# Fitting an antibody to the alanine-rich helices of CopZ

A surface rich in alanine gives an antibody little to hold: methyl groups, exposed backbone and a few polar side chains between them. That is the problem at this site on the bacterial copper chaperone CopZ. All structures and outcomes here are computed, so the verdicts reflect predicted interface quality rather than measured affinity.

Target sequence: MEKVKLNVKGMSCQHCVKAVESALEAIDGVSSVKVKLSSGTAVVLYDGAKTNVGALKAAINAQGYQAE

Starting Fv: VH: QVQLVQSGAEVKKPGASVKVSCKASGYNLDTSALSWVRQAPGQGIEWMGWIFSRYDYANYAQKVQGRVTMTTDRSTSTAYMDLRSLRSDDTAVYYCARWPFGPPHSYDPEKYRNVWGQGTTVTVSS VL: DVVMTQSPLSLPVTLGQPASISCRSSQSLVLGGGVNRLNWFQQRPGQSPRRLIYKASNRDSGVPDRFSGSGSGTDFTLKISRVEAEDVGFYYCMQDKRLRVTFGGGTKVEIK

Folding the sequences together gives this model.
Amino acid sequence: MEKVKLNVKGMSCQHCVKAVESALEAIDGVSSVKVKLSSGTAVVLYDGAKTNVGALKAAINAQGYQAE
Amino acid sequence: QVQLVQSGAEVKKPGASVKVSCKASGYNLDTSALSWVRQAPGQGIEWMGWIFSRYDYANYAQKVQGRVTMTTDRSTSTAYMDLRSLRSDDTAVYYCARWPFGPPHSYDPEKYRNVWGQGTTVTVSS
Amino acid sequence: DVVMTQSPLSLPVTLGQPASISCRSSQSLVLGGGVNRLNWFQQRPGQSPRRLIYKASNRDSGVPDRFSGSGSGTDFTLKISRVEAEDVGFYYCMQDKRLRVTFGGGTKVEIK
């Protein structure tokens, strides 16, 4: 299991948080997601054999937000 | 003006590879996902994958996983789809499309325009 | 992968009459916040596909208001209120909720 903290630009409401959480949780290999609106961050626990940081960032971008 | 212009038609034999190009103008490839789809004669649209240039990440449809590679060249604003080990059932028109995403509650179709290339016919025959 | 099932596969219609196309997904297309990631595309003969509807019910730029989308979750409908000759072609639903995008099988709209 690997852990990453991503900065997520453009989130402005709890609907934004839920969208990002749902998108990340849908990725095979993701075991937990914590998104904090106040800090604009997503902390993701994932299996590096099944997914990677690029895929996590792509999933966030697919919701309309930028990930760093 | 956002525009996608694809390379010309290709005729290939089974077992060969094809690399279709998609040149973007009017936007930066890093700002949006770019999708590749194909359409066999008389058939529906089949998604092949997409690439997020900013993240150097591509995601492929299960059916073509292992035979396809999608890349971009930022210096020429061009995306590429390379399909290997061609079979006759790979005969299709191949399209690239700009696939921008906006926030869930943003409803701005001009900012997030979906734009398609003109298509590239690839024929695989012995 | 999310399976998208369209009906009917062929839809002969009379000019000026309404048309309705159904799309069902094997999984809910709702993201957190209630937004449905369901799109409708039109492909006229000999042309590239064109997006008509995004987020289930929102017309894309330049799409005539005779096209409307509705539905949520797993059941979606595209309606054409008064079919015109230029509406002949194929219509596809597509989901982009998952990273692996899937299209429906298509519906051929033709004038009878």

Numbering is sequential along each chain. Heavy-chain CDR-H2 lies along the CopZ helix spanning G54 to Q63, CDR-H3 reaches target Y65, and light-chain CDR-L1 meets the helix carrying target S22. Each step modifies the baseline, the best design so far.

## Step 1: heavy-chain F52L/Y55W/P104R, light-chain R98L

Heavy-chain F52 and Y55 cover target A58 and N61, and P104 rests on target Y65. Light-chain R98 hydrogen-bonds to the backbone of target A26.

The variant badly underperforms in silico and is dropped. It has no reliable docking geometry, so the damage cannot be traced to one substitution.

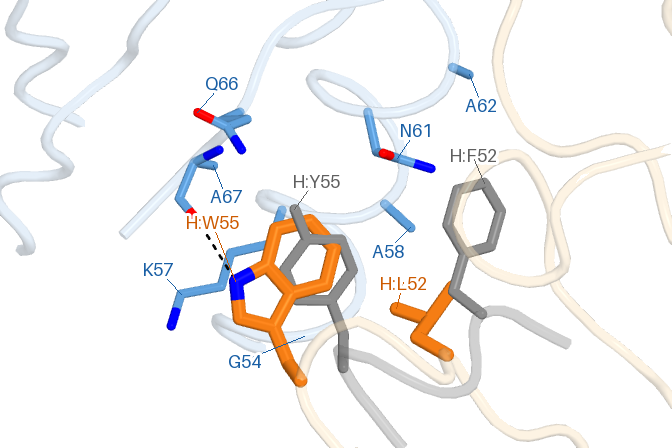
Heavy-chain Y55W/F52L near target K57, A58 and N61, with old side chains gray, new ones orange and target residues blue. Dashes in these pictures mark polar contacts in a single prediction; the text goes by what most predictions agree on, which may be fewer bonds.

## Step 2: heavy-chain F52W/R54G/P104I, light-chain G32Y

Alongside heavy-chain F52 and P104, this changes heavy-chain R54, salt-bridged to target E68, and light-chain G32, whose backbone bonds to target S22.

A far weaker binder is expected, and the baseline stays. The placement is uncertain, though glycine clearly cannot supply a salt bridge.

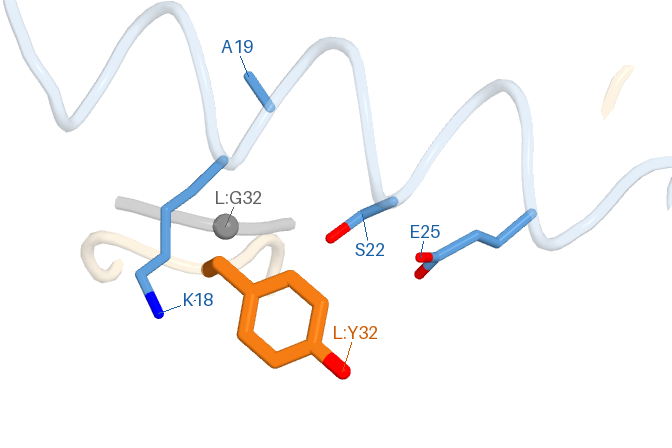
Light-chain G32Y, overlaid on the earlier pose, near target A19 and S22.

## Step 3: heavy-chain F52E/P104Y

F52 touches target A58 and N61, while P104 touches target Y65.

The modelled interface deteriorates sharply, leaving no dependable pose. Burying a carboxylate against alanine could be costly, but so could fitting tyrosine into proline's space.

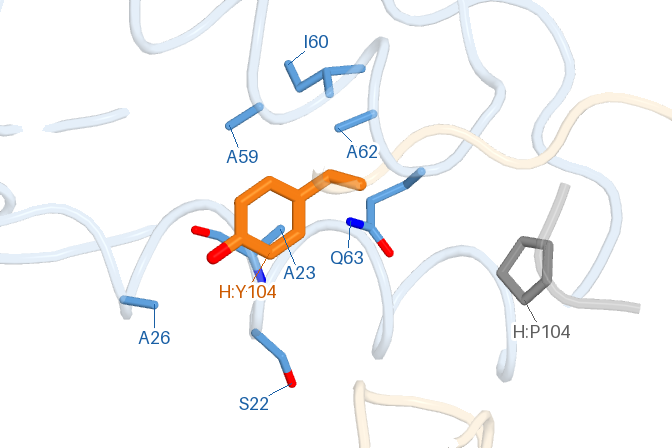
Heavy-chain P104Y, overlaid on the earlier pose, with target S22, A26, A62 and Q63.

## Step 4: heavy-chain Y107P, light-chain R37K

Heavy-chain Y107 has no consistent target contact, and light-chain R37 hydrogen-bonds to the backbone of target A62.

This pair outperforms the start in silico and becomes the baseline. Lysine keeps that bond, light-chain G32 gains a backbone-to-backbone hydrogen bond with target A19, and heavy-chain H105 leaves target H15. The shorter cation may let CDR-L1 settle closer, or proline may steady CDR-H3.

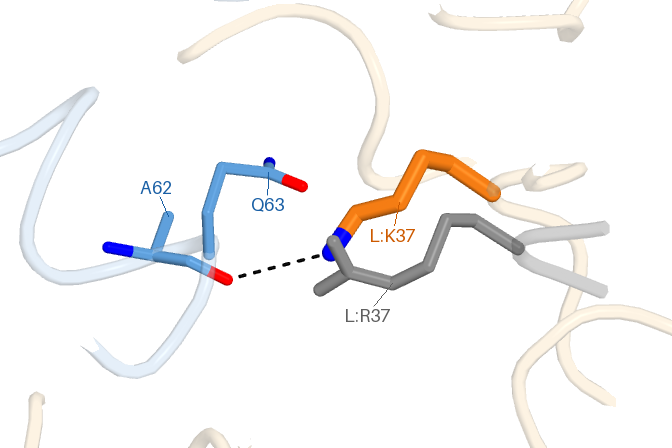
Light-chain R37K beside target A62 and Q63.

## Step 5: light-chain G33F/K97W/R98M/L99I

G33 grazes target H15 and K18, and K97 has no regular partner. R98 bonds to target A26, while L99 covers target A58 and A59.

The result is expected to be a weaker binder and is set aside. F33 reaches target H15, W97 engages target S22 and Q63, and I99 keeps leucine's contacts. However, M98 loses its hydrogen bond, as does light-chain G32 with target A19. Extra packing apparently fails to repay those losses.

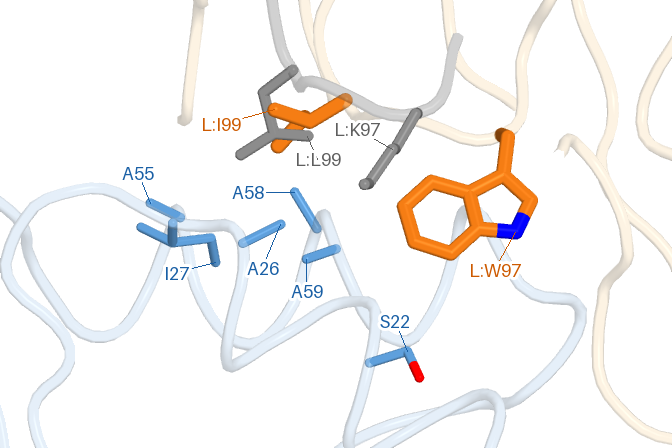
Light-chain L99I/K97W near target S22, A58 and A59.

## Step 6: heavy-chain F101R, light-chain K37R

Heavy-chain F101 lies against target N61 and A62, and light-chain K37 bonds to the latter's backbone.

The combination underperforms in silico. The restored light-chain arginine keeps the bond, but heavy-chain R101 retains only target A62, and heavy-chain W50 replaces F52 on target A58. A flexible cation probably covers this patch less well than a ring, although the reversion may also contribute.

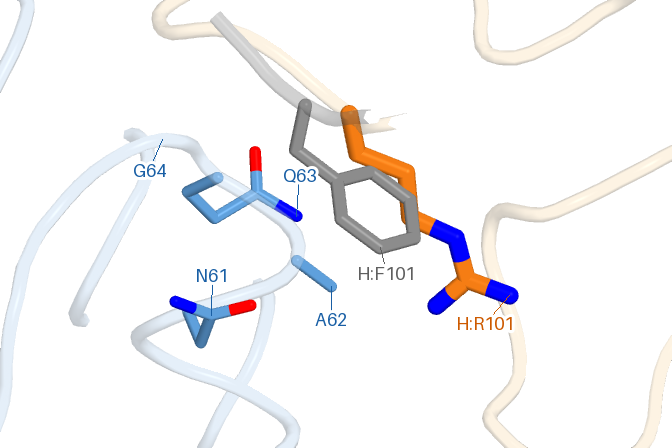
Heavy-chain F101R near target N61, A62 and Q63.

## Step 7: heavy-chain F52Y/Y55V/Y57L, light-chain G33E

The three heavy-chain aromatics cover target G54, A55, K57, A58 and N61. Light-chain G33 skims target H15 and K18.

Predicted binding is much weaker, with no trustworthy pose. Broad rings plausibly suit this shallow surface better than branched side chains, but nothing here isolates that effect.

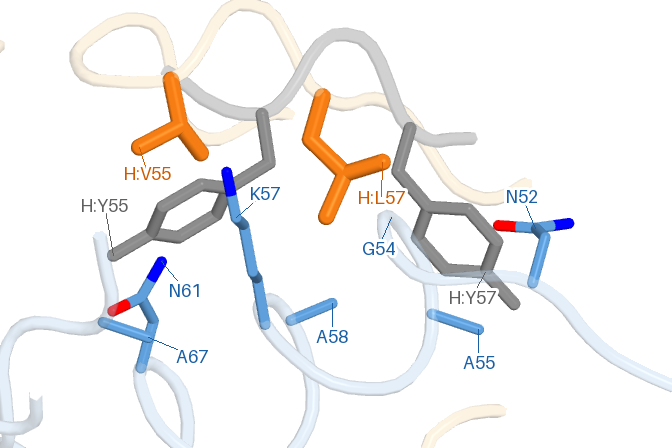
Heavy-chain Y55V/Y57L near target G54, A55, K57 and A58.

## Step 8: heavy-chain F52V/P104H, light-chain R98M/L99Y

Heavy-chain F52 and light-chain L99 share target A58. Heavy-chain P104 meets target Y65, and light-chain R98 bonds to target A26.

In silico, this falls far below the baseline. The model cannot place it reliably, so contacts offer no explanation.

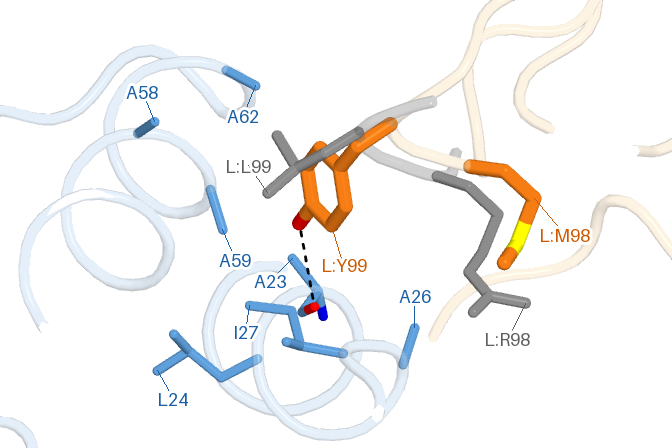
Light-chain L99Y/R98M near target A26, I27, A58 and A59.

## Step 9: heavy-chain R54K, light-chain G33K

In this baseline, heavy-chain R54 hydrogen-bonds to target Q66, while light-chain G33 only brushes target H15 and K18.

The modelled interface deteriorates. Heavy-chain K54 preserves its bond and light-chain K33 meets target H15, yet light-chain G32 and K37 lose their bonds to target A19 and A62, respectively. A side chain at position 33 may displace CDR-L1.

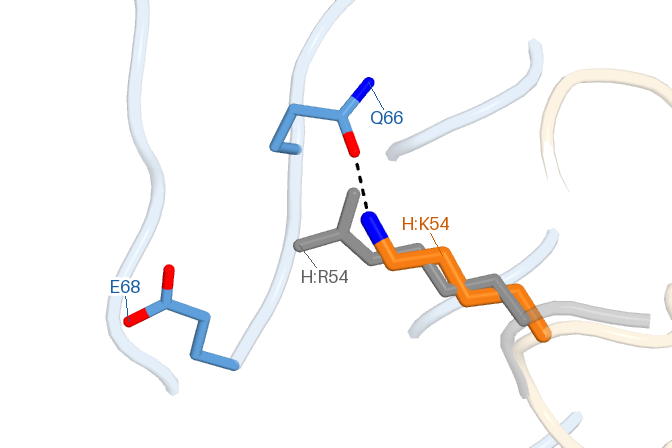
Heavy-chain R54K beside target Q66 and E68.

## Step 10: heavy-chain P104G/P109D

P104 sits against target Y65, whereas P109 makes no lasting contact.

This variant is expected to be a much weaker binder. G104 merely grazes target Q63, D109 finds no partner, and heavy-chain F101 loses target N61. Removing both prolines probably sacrifices loop rigidity as well as packing.

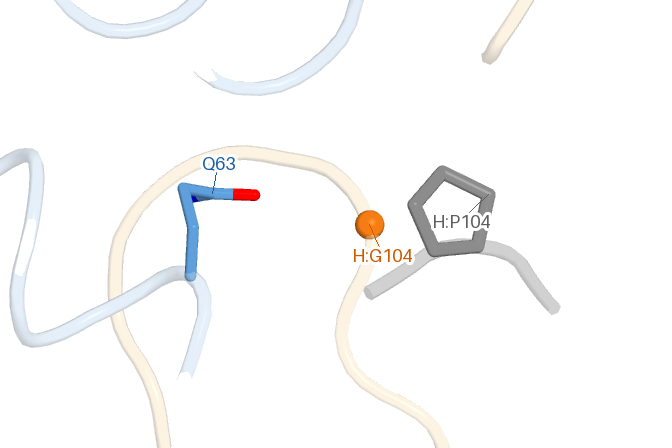
Heavy-chain P104G near target Q63, with the old binder overlaid on the new pose.

## Step 11: heavy-chain P104F, light-chain G33W

Large aromatics replace the proline on target Y65 and the glycine near target H15 and K18.

The pair underperforms heavily in silico. Light-chain W33 lies against both those neighbours, but light-chain G32 loses its bond to target A19. Heavy-chain F104 and P103 both fail to hold target Y65, suggesting that added bulk disturbs the fit of both loops.

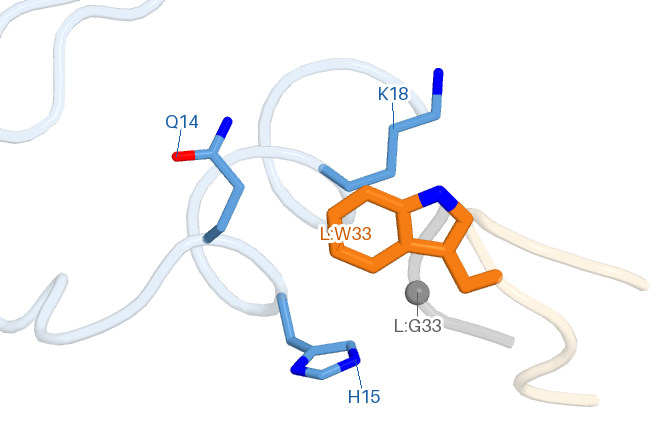
Light-chain G33W near target Q14, H15 and K18.

## Step 12: heavy-chain G102P/P109K/N114Q, light-chain N58I

Heavy-chain G102 lightly touches target Q63 and G64. The other three have no stable contact.

The modelled interface improves, and all four substitutions enter the baseline. None adds a contact. In fact, heavy-chain Y55 and light-chain R98 lose their hydrogen bonds, and heavy-chain P103 leaves target Y65. Contacts do not explain the gain, though P102 might preorganize CDR-H3.

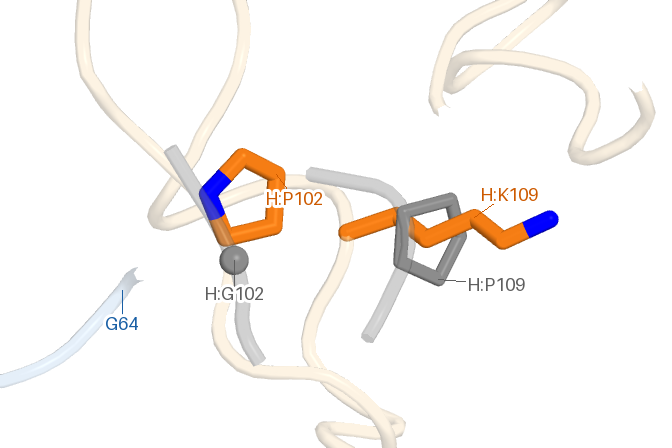
Heavy-chain G102P/P109K with target G64.

## Step 13: heavy-chain P100G, light-chain V30L

Neither original residue consistently touches CopZ.

A stronger binder is expected, and this becomes the baseline. The new residues also lack steady contacts, but heavy-chain Y55 regains its bond to target A67 and packs against it. Heavy-chain H105 now bonds to target S12, while heavy-chain F101 loses target N61. The benefit is probably indirect, through repositioned loops.

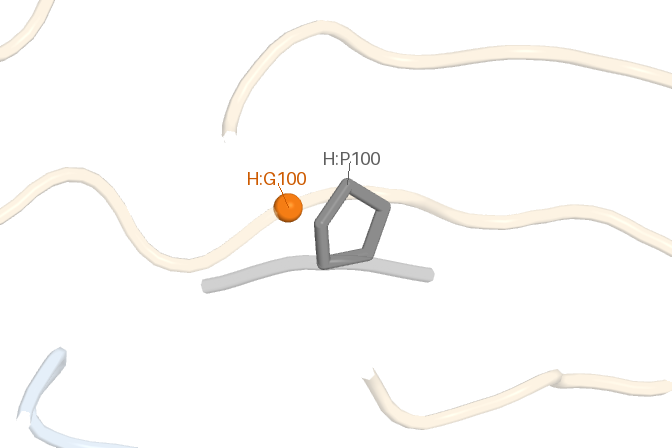
Heavy-chain P100G, with no target residue close enough to draw.

## Step 14: heavy-chain Y55E, light-chain G33R

Heavy-chain Y55 spans target K57, A58, N61 and A67, bonding to the last one's backbone. Light-chain G33 skims target H15, K18 and A19.

The modelled interface deteriorates greatly. Heavy-chain E55 bonds to target N61 but gives up target A58 and A67. Light-chain R33 reaches target K18, while light-chain G32 loses its bond to target A19. New polar contacts seem a poor exchange for ring coverage and backbone pairing.

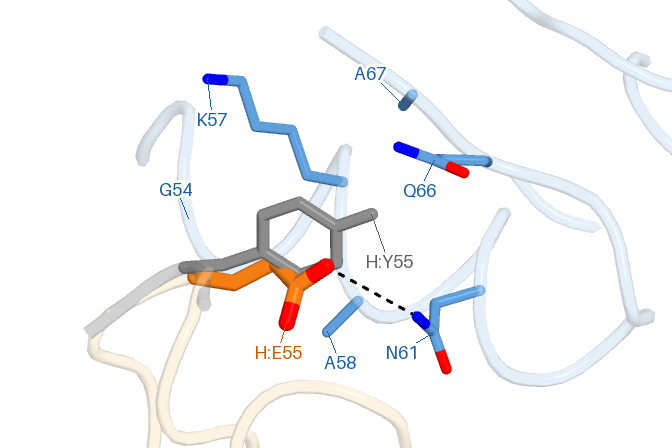
Heavy-chain Y55E near target K57, A58, N61 and A67.

## Step 15: heavy-chain R54E, light-chain G33F

Heavy-chain R54 now only brushes target Q66 and E68, and light-chain G33 remains near target H15, K18 and A19.

This underperforms by a wide margin in silico. Light-chain F33 covers target H15 and K18, but the neighbouring bond to target A19 disappears again, along with heavy-chain Y55's packing against target A67. Heavy-chain E54 may also repel target E68.

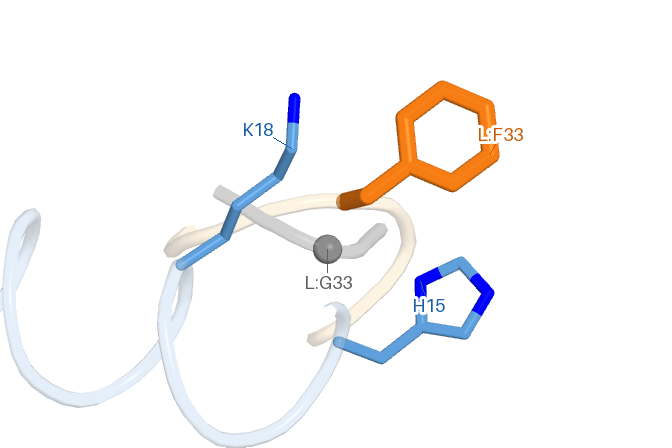
Light-chain G33F beside target H15 and K18.

## Step 16: heavy-chain R54K/F101L

R54 sits loosely by target Q66 and E68, and F101 rests on target A62.

Much weaker binding is predicted. K54 grazes target Q66, and L101 shifts to target Q63 and G64. Heavy-chain W50 gains target A58, but heavy-chain F52 and light-chain L99 both lose it. The phenylalanine may therefore help position both chains.

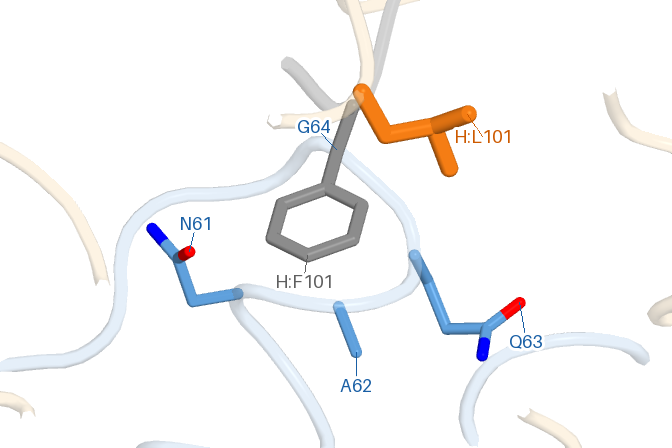
Heavy-chain F101L near target A62, Q63 and G64.

## Step 17: light-chain G32Y/K37L

G32 bonds through its backbone to target A19 and S22. K37 bonds to the backbone of target A62 and leans on target Q63.

The variant severely underperforms in silico, with no credible pose, so the baseline stands. Leucine cannot donate lysine's hydrogen bond, and tyrosine may crowd the helix.

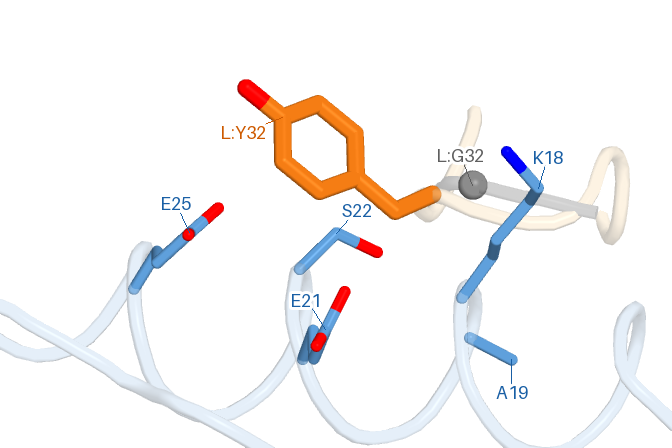
Light-chain G32Y, overlaid on the earlier pose, near target K18, A19 and S22.

## What CopZ wants from a binder

The best design comes from step 13 and is expected to be a much stronger binder than the start. It carries heavy-chain P100G/G102P/Y107P/P109K/N114Q and light-chain V30L/R37K/N58I.

Final Fv: VH: QVQLVQSGAEVKKPGASVKVSCKASGYNLDTSALSWVRQAPGQGIEWMGWIFSRYDYANYAQKVQGRVTMTTDRSTSTAYMDLRSLRSDDTAVYYCARWGFPPPHSPDKEKYRQVWGQGTTVTVSS VL: DVVMTQSPLSLPVTLGQPASISCRSSQSLLLGGGVNKLNWFQQRPGQSPRRLIYKASIRDSGVPDRFSGSGSGTDFTLKISRVEAEDVGFYYCMQDKRLRVTFGGGTKVEIK

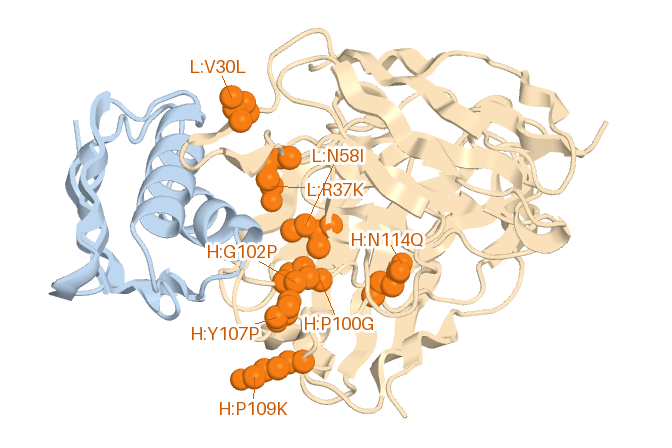
The final complex, with CopZ pale blue, the antibody pale orange and side chains that differ from the start as orange spheres.

Substitutions always come in groups here, so individual preferences are inferences. The predictions favor aromatic rings at heavy-chain F52, Y55, Y57 and F101 over the alanine-rich helix, with light-chain L99 adding aliphatic packing and heavy-chain P104 fitting against target Y65.

They also favor hydrogen bonds to exposed backbone: heavy-chain Y55 with target A67, and light-chain G32, K37 and R98 with target A19, A62 and A26, respectively. Improvements keep the main packing residues and mostly alter surrounding loop positions.

The predictions argue against replacing heavy-chain F52 or P104, even with hydrophobic residues, and against acids at heavy-chain positions 54 and 55. They also favor glycine at light-chain positions 32 and 33, since every reliably placed variant with a side chain at 33 loses the backbone bond to target A19.